Q: The target is a HigA family addiction module antidote protein from Coriobacteriia.

Target sequence: MLIVSRKPTHPGEVLREEFMPDFGLSVAQLAKRLSVSRQSVNELVRERRAVSPDMALRLARLFGTSPQYWLNLQRNVDLWDSLDLGRASIEGIEPLPLCEMG

Starting binder: SYMEGKRLVREGIRLFYEARQRGEEPPFGEILRIADRLDEIAQEIAADPDHSLDLYFKAEILRLLVRESQ

Folding the sequences together gives this model.
């Protein structure tokens, strides 16, 4: 079960804390290597921007991961954000009864 | 300790990247053992729940890396 007390690790944190330091990459250098704007990278590493499919493909190419790696990290954050925002409405949905499948 | 956990996360990422740089298969078994060790450290520091939870999440980012790279 997803932990309710803390938001899952944002892909921007993973990029900022776990990938960029060992490669010696600044925001400017990463933006140049990914062929994207410095603002796009800055917003991502500050966790103010989601990883798009386009960005996931670029990150995968650069770092040798799959694009799904970055997209799955983002999906976990998106699910947490959606549950946090809509918990009461989502929890009000009644599951279909299994015994009625017959 | 939490600092040991942080070093291990980066070690797992480094092992992945260095193998890829050499055109080799990443040492997925070793990376997964690091993830297991992160879970152990997280349990050992349960009295600090923010750091403990952080390490549980970090173990999962390594497991995801392995899963999506096979």
């Amino acid at each position: 079960m997803l932990i309710v007390s803390r938001k899952p690790t944002h892909p921007g944190e993973v990029l900022r804390e776990e990938f960029m330091p060992d490669f010696g990459l600044s925001v400017a250098q990463l933006a140049k290597r990914l062929s994207v704007s410095r603002q796009s990278v800055n917003e991502l590493v500050r966790e103010r921007r989601a990883v798009s499919p386009d960005m996931a493909l670029r990150l995968a190419r650069l770092f040798g991961t799959s694009p799904q790696y970055w997209l799955n990290l983002q999906r976990n954050v998106d699910l947490w954000d959606s549950l946090d925002l809509g918990r009461a409405s989502i929890e009000g949905i009644e599951p279909l009864p299994l015994c009625e499948m017959g | 300790s939490y600092m040991e956990g942080k070093r291990l996360v980066r070690e797992g990422i480094r092992l992945f990247y260095e193998a890829r740089q050499r055109g080799e298969e990443p040492p997925f078994g070793e990376i997964l053992r690091i993830a297991d060790r992160l879970d152990e450290i997280a349990q050992e520091i349960a009295a600090d729940p923010d750091h403990s939870l952080d390490l549980y999440f970090k173990a999962e980012i390594l497991r995801l890396l392995v899963r999506e790279s096979q």

A: All structures and binding outcomes here are computed predictions, not laboratory measurements.

Q: The binder's Leu64, in helix 3, rests against the target's Tyr69, Asn72 and Leu73. Is Leu64Trp harmful or helpful?

A: Harmful, apparently: predicted binding falls, so the starting design remains the running best. The mutant has no reliable placement on the target. The bulky indole may not fit a space that suits leucine.

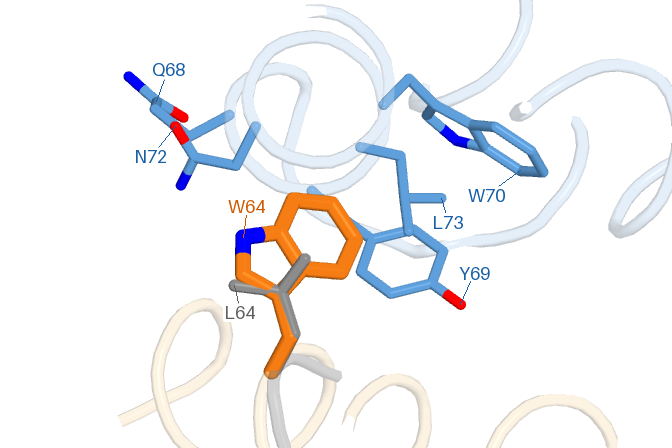
Leu64Trp beside target Tyr69, Asn72 and Leu73, overlaid on the earlier pose, with the old side chain gray, the new one orange and target residues blue. Here and below, any dashes link polar atoms that lie close in one sampled model; some don't hold up in repeat predictions, and the text doesn't count them.

Q: Binder Asp50 makes a backbone hydrogen bond to target Arg6, and binder Phe57 lies along target Arg6, Lys7 and Pro8. Does Asp50Glu/Phe57Glu do anything to binding at all?

A: Not really; it is predicted to be about neutral and is not kept. Glu50 has no lasting contact, while Glu57 meets target Pro8 and Thr9. Glutamate's methylene groups may partly replace the ring against this loop.

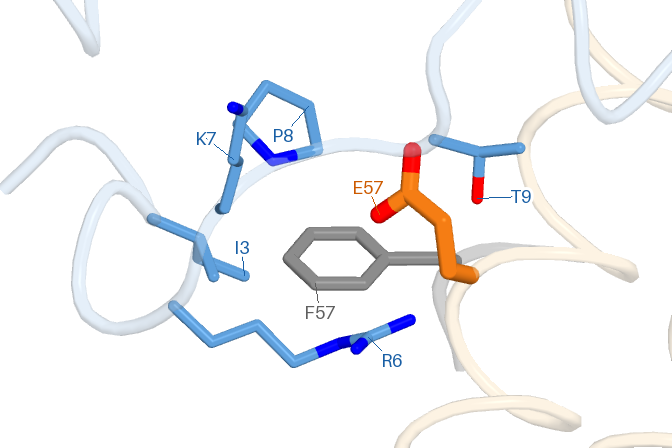
Phe57Glu with target Arg6, Lys7, Pro8 and Thr9.

Q: In binder helix 1, Ile13 contacts target Glu18 and Phe19, and Arg14 grazes target Asp22. True or false: Ile13Leu/Arg14Asn would outperform the running best.

A: False, it is predicted to underperform, and its bound position is uncertain. Leucine branches differently, and asparagine removes a positive charge near an acidic target helix, so either could be responsible.

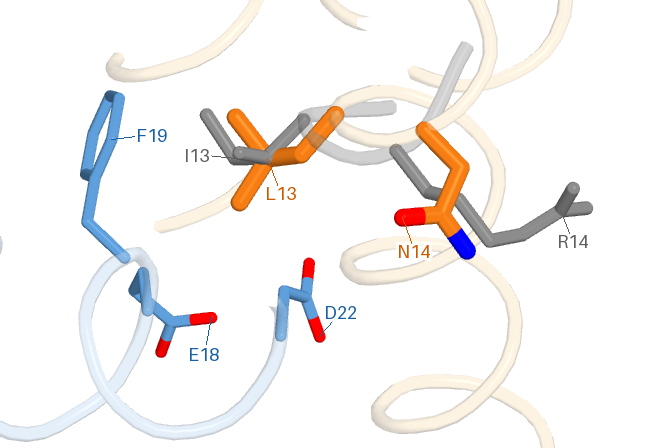
Ile13Leu/Arg14Asn with target Glu18, Phe19 and Asp22.

Q: Binder Tyr17 leans on target Phe23, and binder Arg20 hydrogen-bonds to the backbone of target Gly64. True or false: Tyr17Trp/Arg20Ser would cost some binding.

A: False; predicted binding is retained, and the running best stands. Trp17 reaches target Phe63 as well as Phe23, while Ser20 only brushes Gly64. Extra nonpolar contact may offset the lost hydrogen bond.

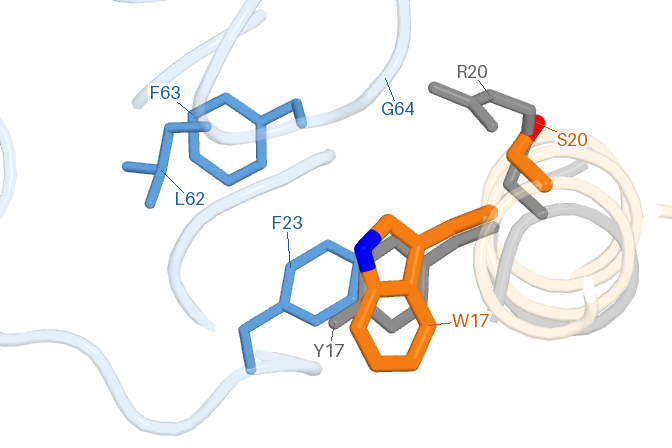
Tyr17Trp/Arg20Ser with target Phe23, Phe63 and Gly64.

Q: Binder Ile13 sits against target Glu18 and Phe19, while Ser69, at the end of binder helix 3, has no stable partner. Is Ile13Val/Ser69Asn harmful or helpful?

A: Helpful, according to the prediction, and this becomes the running best. Val13 keeps the same partners. Asn69 contacts target Thr65, which binder Leu65 now leaves, and hydrogen-bonds to the backbone of target Ser66. The longer reach of the amide plausibly helps, but neither mutation is tested alone.

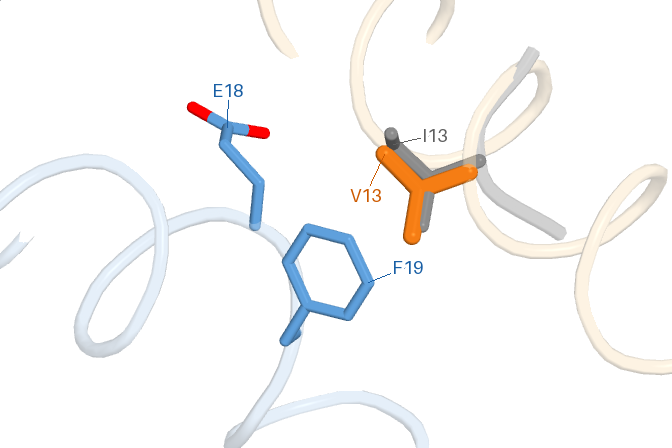
Ile13Val with target Glu18 and Phe19.

Q: Binder Phe57 now touches target Val4, Arg6 and Pro8, and binder Leu65 touches target Tyr69. Does Phe57Leu/Leu65Glu do anything to binding at all?

A: Yes, it greatly weakens predicted binding, leaving no dependable model of the complex. Burying a carboxylate where leucine meets an aromatic ring is probably costly, though the change at 57 may contribute.

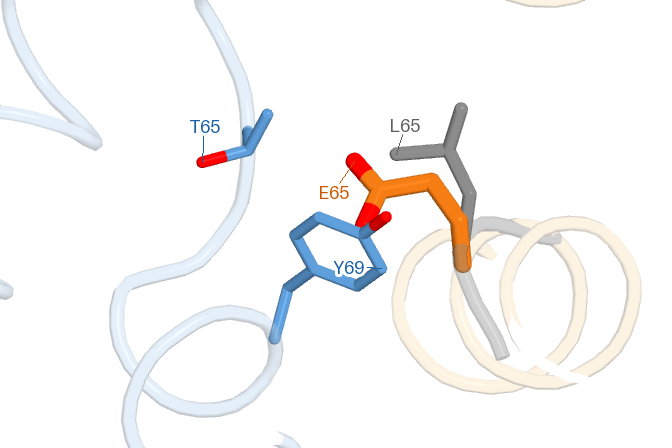
Leu65Glu overlaid on the earlier pose, with target Thr65 and Tyr69.

Q: Binder Lys58, in helix 3, forms a salt bridge with target Glu13. True or false: Lys58Leu would outperform the running best.

A: False, it is expected to underperform badly, and it cannot be placed with confidence. Leucine cannot form the bridge. Removing the positive charge probably also leaves the repulsion between target Glu13 and nearby binder Asp54 uncompensated.

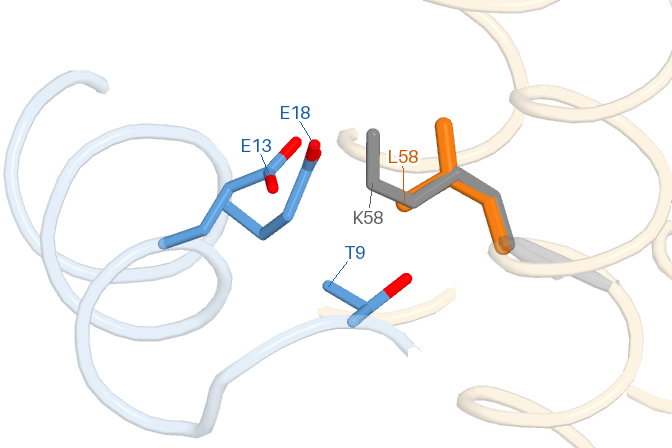
Lys58Leu overlaid on the earlier pose, with target Thr9, Glu13 and Glu18.

Q: Binder Leu53 rests on target Arg6. Binder Ile61 nestles against target Val14 and Leu73, with a backbone hydrogen bond to target Tyr69. True or false: Leu53Ile/Ile61Tyr would cost some binding.

A: True, much of the predicted binding is lost, and no convincing arrangement emerges. Tyrosine may be too large for this nonpolar spot, although its effect cannot be separated from that of Leu53Ile.

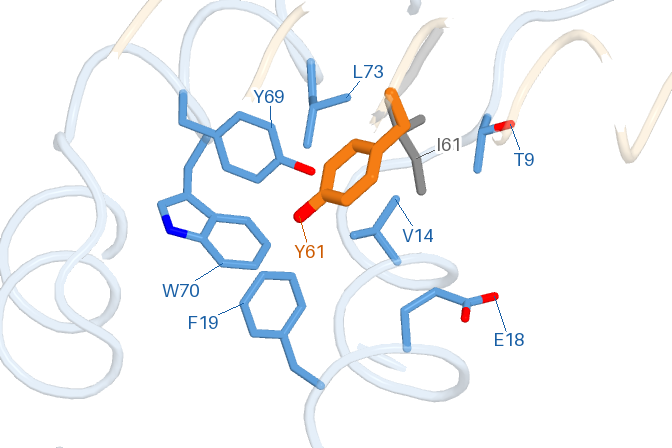
Ile61Tyr overlaid on the earlier pose, with target Val14, Tyr69 and Leu73.

Q: In the running best, binder Tyr17 contacts target Phe23 and Phe63. Is Tyr17Leu harmful or helpful?

A: Very helpful, apparently: predicted binding is far better, making this the running best. Leu17 touches target Phe19, Phe23 and Phe63, and binder Gln21 also reaches Phe23, although binder Lys6 loses a salt bridge to target Glu17. A compact, wholly nonpolar side chain seems to fit among the phenylalanines better than a flat ring carrying a hydroxyl.

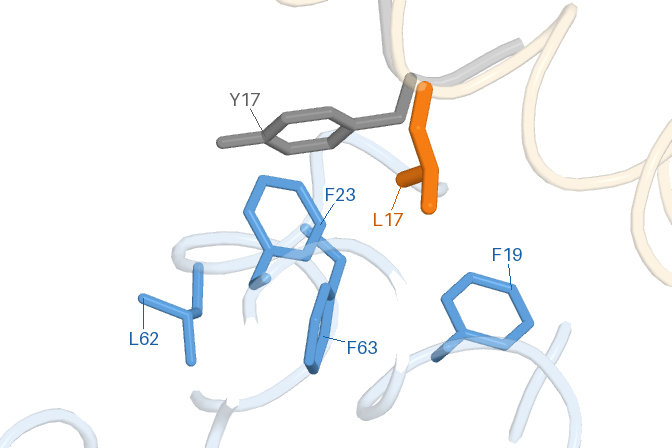
Tyr17Leu with target Phe19, Phe23 and Phe63.

Q: Binder Asp54, in helix 3, sits near target Glu13, which is also negative. Does Asp54Ala do anything to binding at all?

A: Yes, it weakens modelled binding. Ala54 makes no consistent contact, and binder Lys58 gains a salt bridge to target Glu18, which does not explain the loss. Asp54 pairs with target Arg6 in the starting design, so it may offer an attraction that outweighs the repulsion.

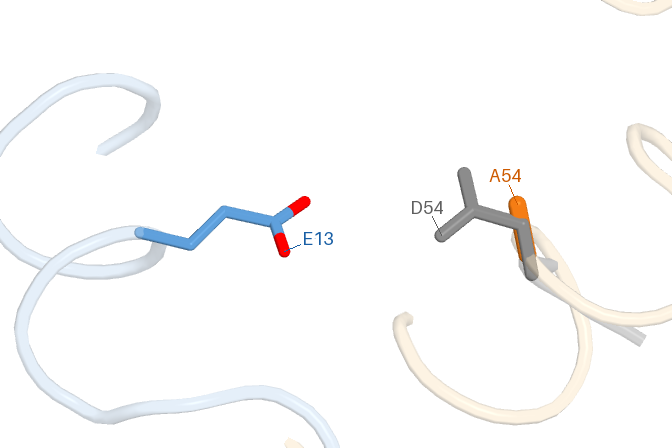
Asp54Ala with target Glu13.

Q: Binder Ile61 fits against target Val14 and Leu73, and its backbone bonds to target Tyr69, which binder Leu65 also touches. True or false: Ile61Val/Leu65Met would outperform the running best.

A: False, it is computed to underperform. Val61 touches target Thr9 and Val14 but loses Leu73 and the hydrogen bond, while Met65 adds target Phe19. Valine may leave a gap that methionine's extra contact cannot make up for, though either mutation could matter.

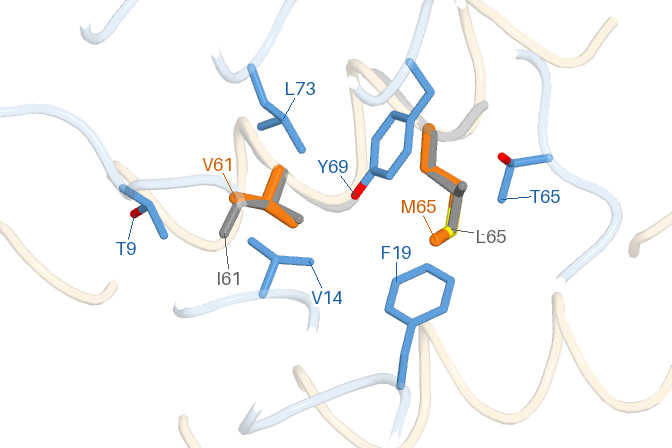
Ile61Val/Leu65Met with target Thr9, Val14, Phe19, Tyr69 and Leu73.

Q: Binder Val13 meets target Glu18 and Phe19, and binder Asn69 engages target Thr65 and the Ser66 backbone. True or false: Val13Met/Asn69Asp would cost some binding.

A: True, and the predicted loss is large. Met13 keeps the same neighbors, but Asp69 merely skims target Gly64. Binder Leu17 loses target Phe63, and binder Arg10 trades packing against target Glu18 for a hydrogen bond to the target's Glu17 backbone. Methionine may nudge helix 1 aside, while aspartate lacks asparagine's side-chain hydrogen bond donor.

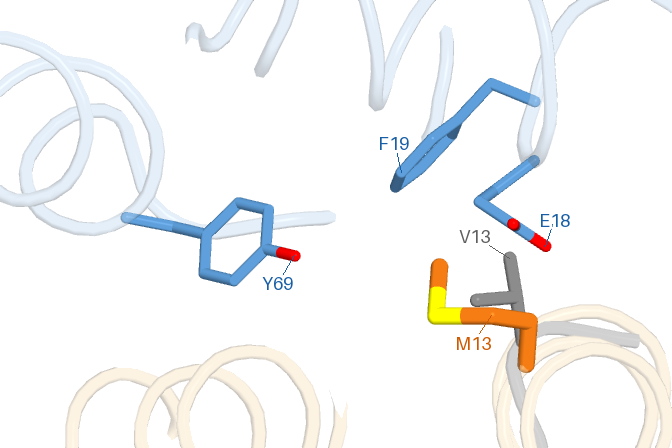
Val13Met with target Glu18, Phe19 and Tyr69.

Q: Binder Leu64 still covers target Tyr69, Asn72 and Leu73. Is Leu64Gly harmful or helpful?

A: Harmful, by the prediction. Gly64 hardly reaches Tyr69, and binder Phe57 loses contact with target Lys7. Glycine removes the side chain and may loosen the helix. Since tryptophan also fares worse, the site seems to prefer a medium-sized nonpolar residue.

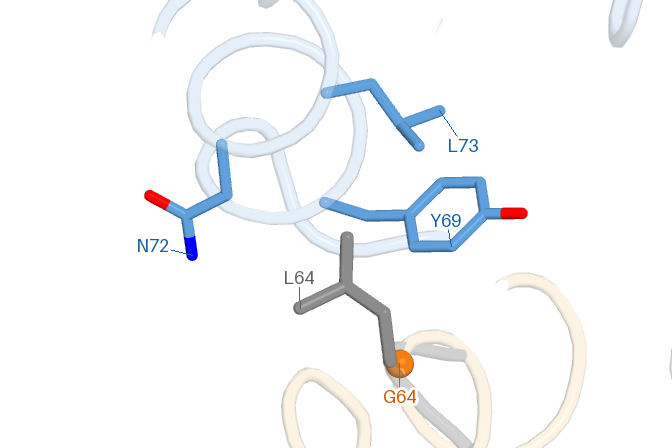
Leu64Gly with target Tyr69, Asn72 and Leu73.

Q: Binder Val9, in helix 1, lies against target Glu18, and binder Asp54 is near target Glu13. Does Val9Arg/Asp54Leu do anything to binding at all?

A: Yes, it sharply weakens predicted binding, and the new contacts cannot be trusted. Arginine might seem a match for glutamate, but there may be too little room for it. Replacing Asp54, already unfavorable with alanine, could add to the loss.

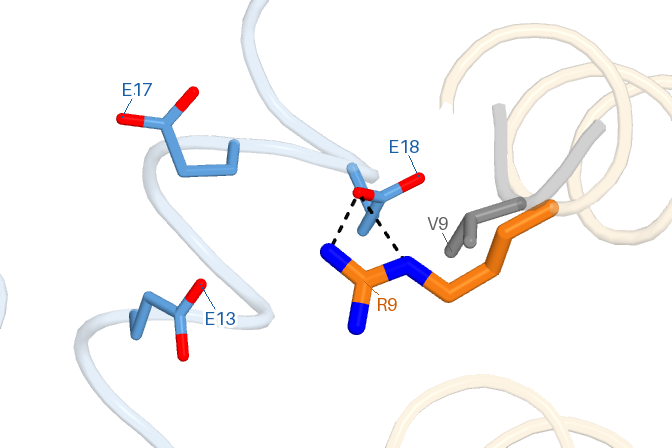
Val9Arg with target Glu13, Glu17 and Glu18.

Q: Binder Arg14 makes only glancing contact with target Asp22. True or false: Arg14Lys would outperform the running best.

A: False, the two are predicted to roughly tie, so arginine stays. Lys14 settles against Asp22. Both side chains are long and positive, which probably makes them interchangeable here.

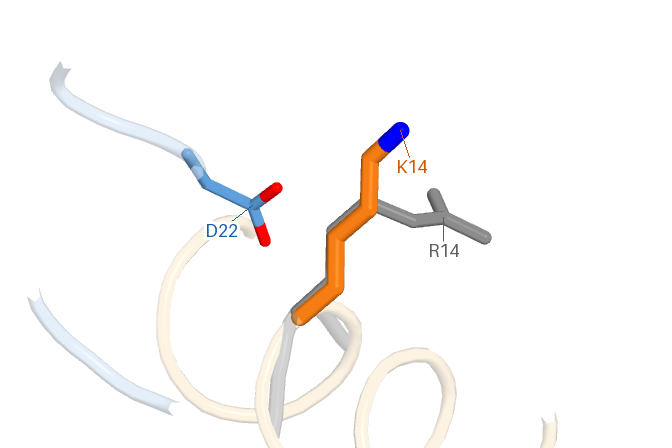
Arg14Lys with target Asp22.

Q: Binder Val9 still adjoins target Glu18. True or false: Val9His would cost some binding.

A: True, predicted binding drops steeply, with no well-defined complex. This single mutation shows that position 9 is sensitive in its own right. Histidine, like arginine, is larger and more polar than valine, suggesting a tight fit against the target helix.

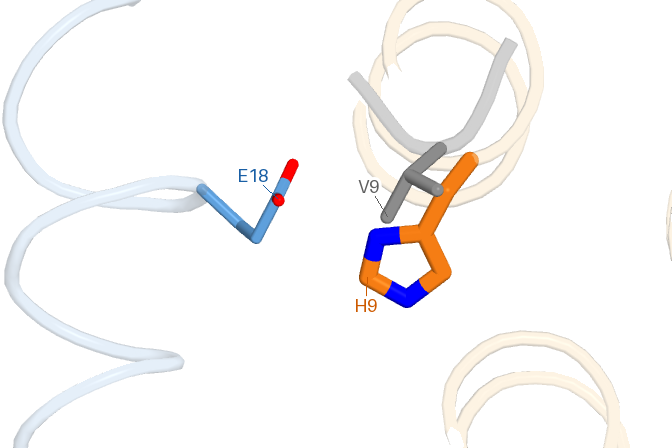
Val9His with target Glu18.

Q: Binder Leu17 sits among target Phe19, Phe23 and Phe63, and binder Phe57 spans target Val4, Arg6, Lys7 and Pro8. Is Leu17Ala/Phe57Tyr harmful or helpful?

A: Very harmful, the prediction suggests. Ala17 retains only Phe23. Tyr57 keeps Arg6 and Pro8 and hydrogen-bonds to the Arg6 backbone. Alanine is probably too short to fill the phenylalanine cluster, though tyrosine may share the blame.

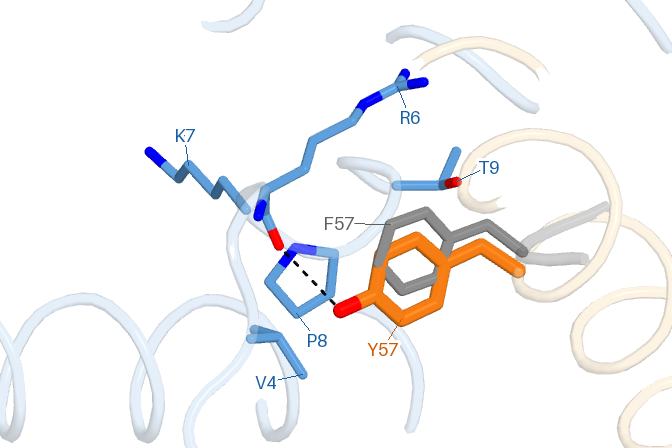
Phe57Tyr with target Val4, Arg6, Lys7 and Pro8.

Q: Binder Phe16 covers target Gly64 and Thr65. Binder Glu68 lies against target Gln68 and Tyr69, hydrogen-bonding to target Asn72 and, through its backbone, target Ser66. Does Phe16Leu/Glu68His do anything to binding at all?

A: Yes, computed binding is far weaker, and the binder's position becomes unclear. Leucine may cover the target loop less well than a flat ring, and histidine may not reproduce glutamate's bond to Asn72. Their separate effects are unknown.

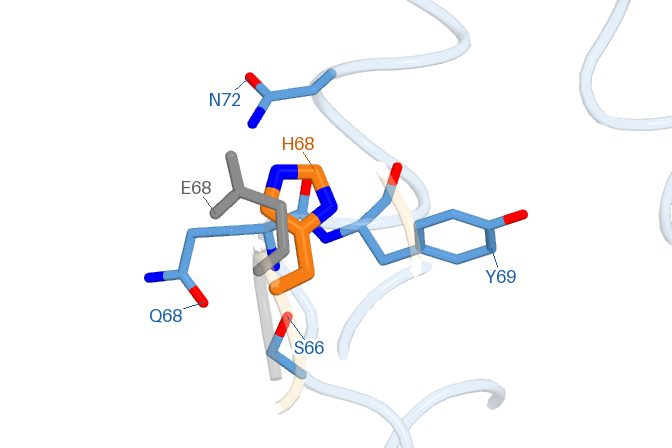
Glu68His overlaid on the earlier pose, with target Ser66, Gln68, Tyr69 and Asn72.

Q: The binder's own Glu18, in helix 1, has no regular target contact, and binder Asp50 now forms a salt bridge with target Arg6. True or false: Glu18Arg/Asp50Glu would outperform the running best.

A: True, it is predicted to outperform it and becomes the running best. Neither new residue holds a target contact, and binder Phe57 loses target Lys7, so the contacts do not explain the gain. A more positive helix 1 might suit the acidic target helix, but that is conjecture.

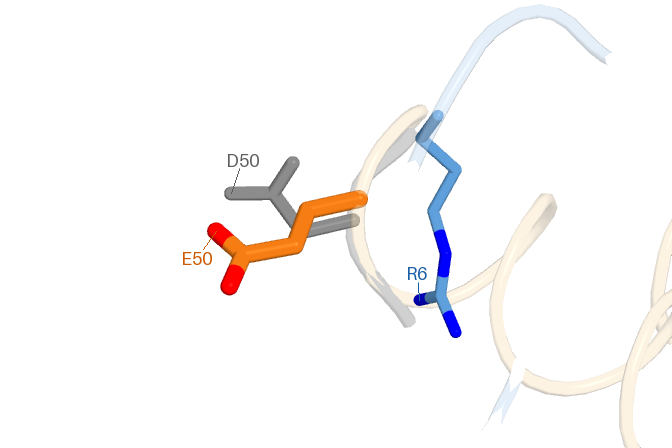
Asp50Glu with target Arg6.

Q: Which design is best overall?

A: The one carrying Ile13Val/Tyr17Leu/Glu18Arg/Asp50Glu/Ser69Asn. It is predicted to bind far better than the start, with a confidently modelled interface.

Its sequence: SYMEGKRLVREGVRLFLRARQRGEEPPFGEILRIADRLDEIAQEIAADPEHSLDLYFKAEILRLLVRENQ

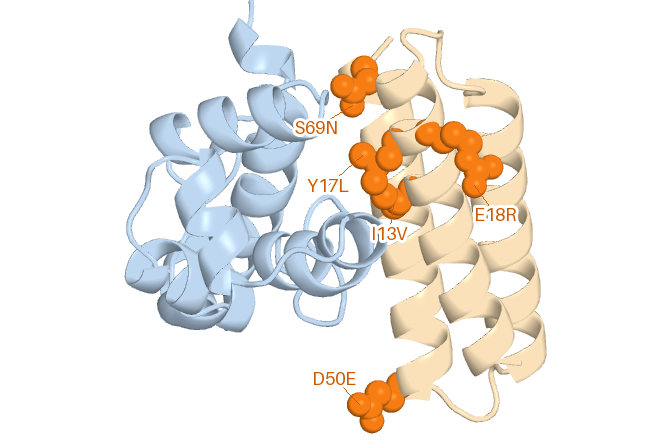
The whole final complex, with the target pale blue, the binder pale orange and side chains that differ from the start as orange spheres.

Q: What does this target want from a binder?

A: The predictions favor closely fitted nonpolar side chains on helices 1 and 3. The clearest case is binder Leu17 among target Phe19, Phe23 and Phe63. Small valines at binder positions 9 and 13 suit the target helix around Glu18, while binder Ile61, Leu64 and Leu65 cover the patch formed by target Val14, Tyr69 and Leu73. The evidence for 13, 61 and 65 comes only from paired mutations.

Around that core, they favor a positive Lys58 facing target Glu13, with Asp54 retained near target Arg6. In the best design, binder Arg10 and Arg14 pair with target Asp22, and the binder's aromatic Phe16 and hydrogen-bonding Glu68 and Asn69 hold the target loop from Gly64 to Ser66. There is some latitude: binder position 14 accepts lysine, and 57 accepts glutamate alongside Asp50Glu.

The predictions argue against large polar residues at 9, tryptophan or glycine at 64, and removing the charge at 54 or 58. Less certainly, because other mutations accompany them, they also disfavor alanine at 17, a larger or smaller residue at 61, and a negative charge at 65 or 69.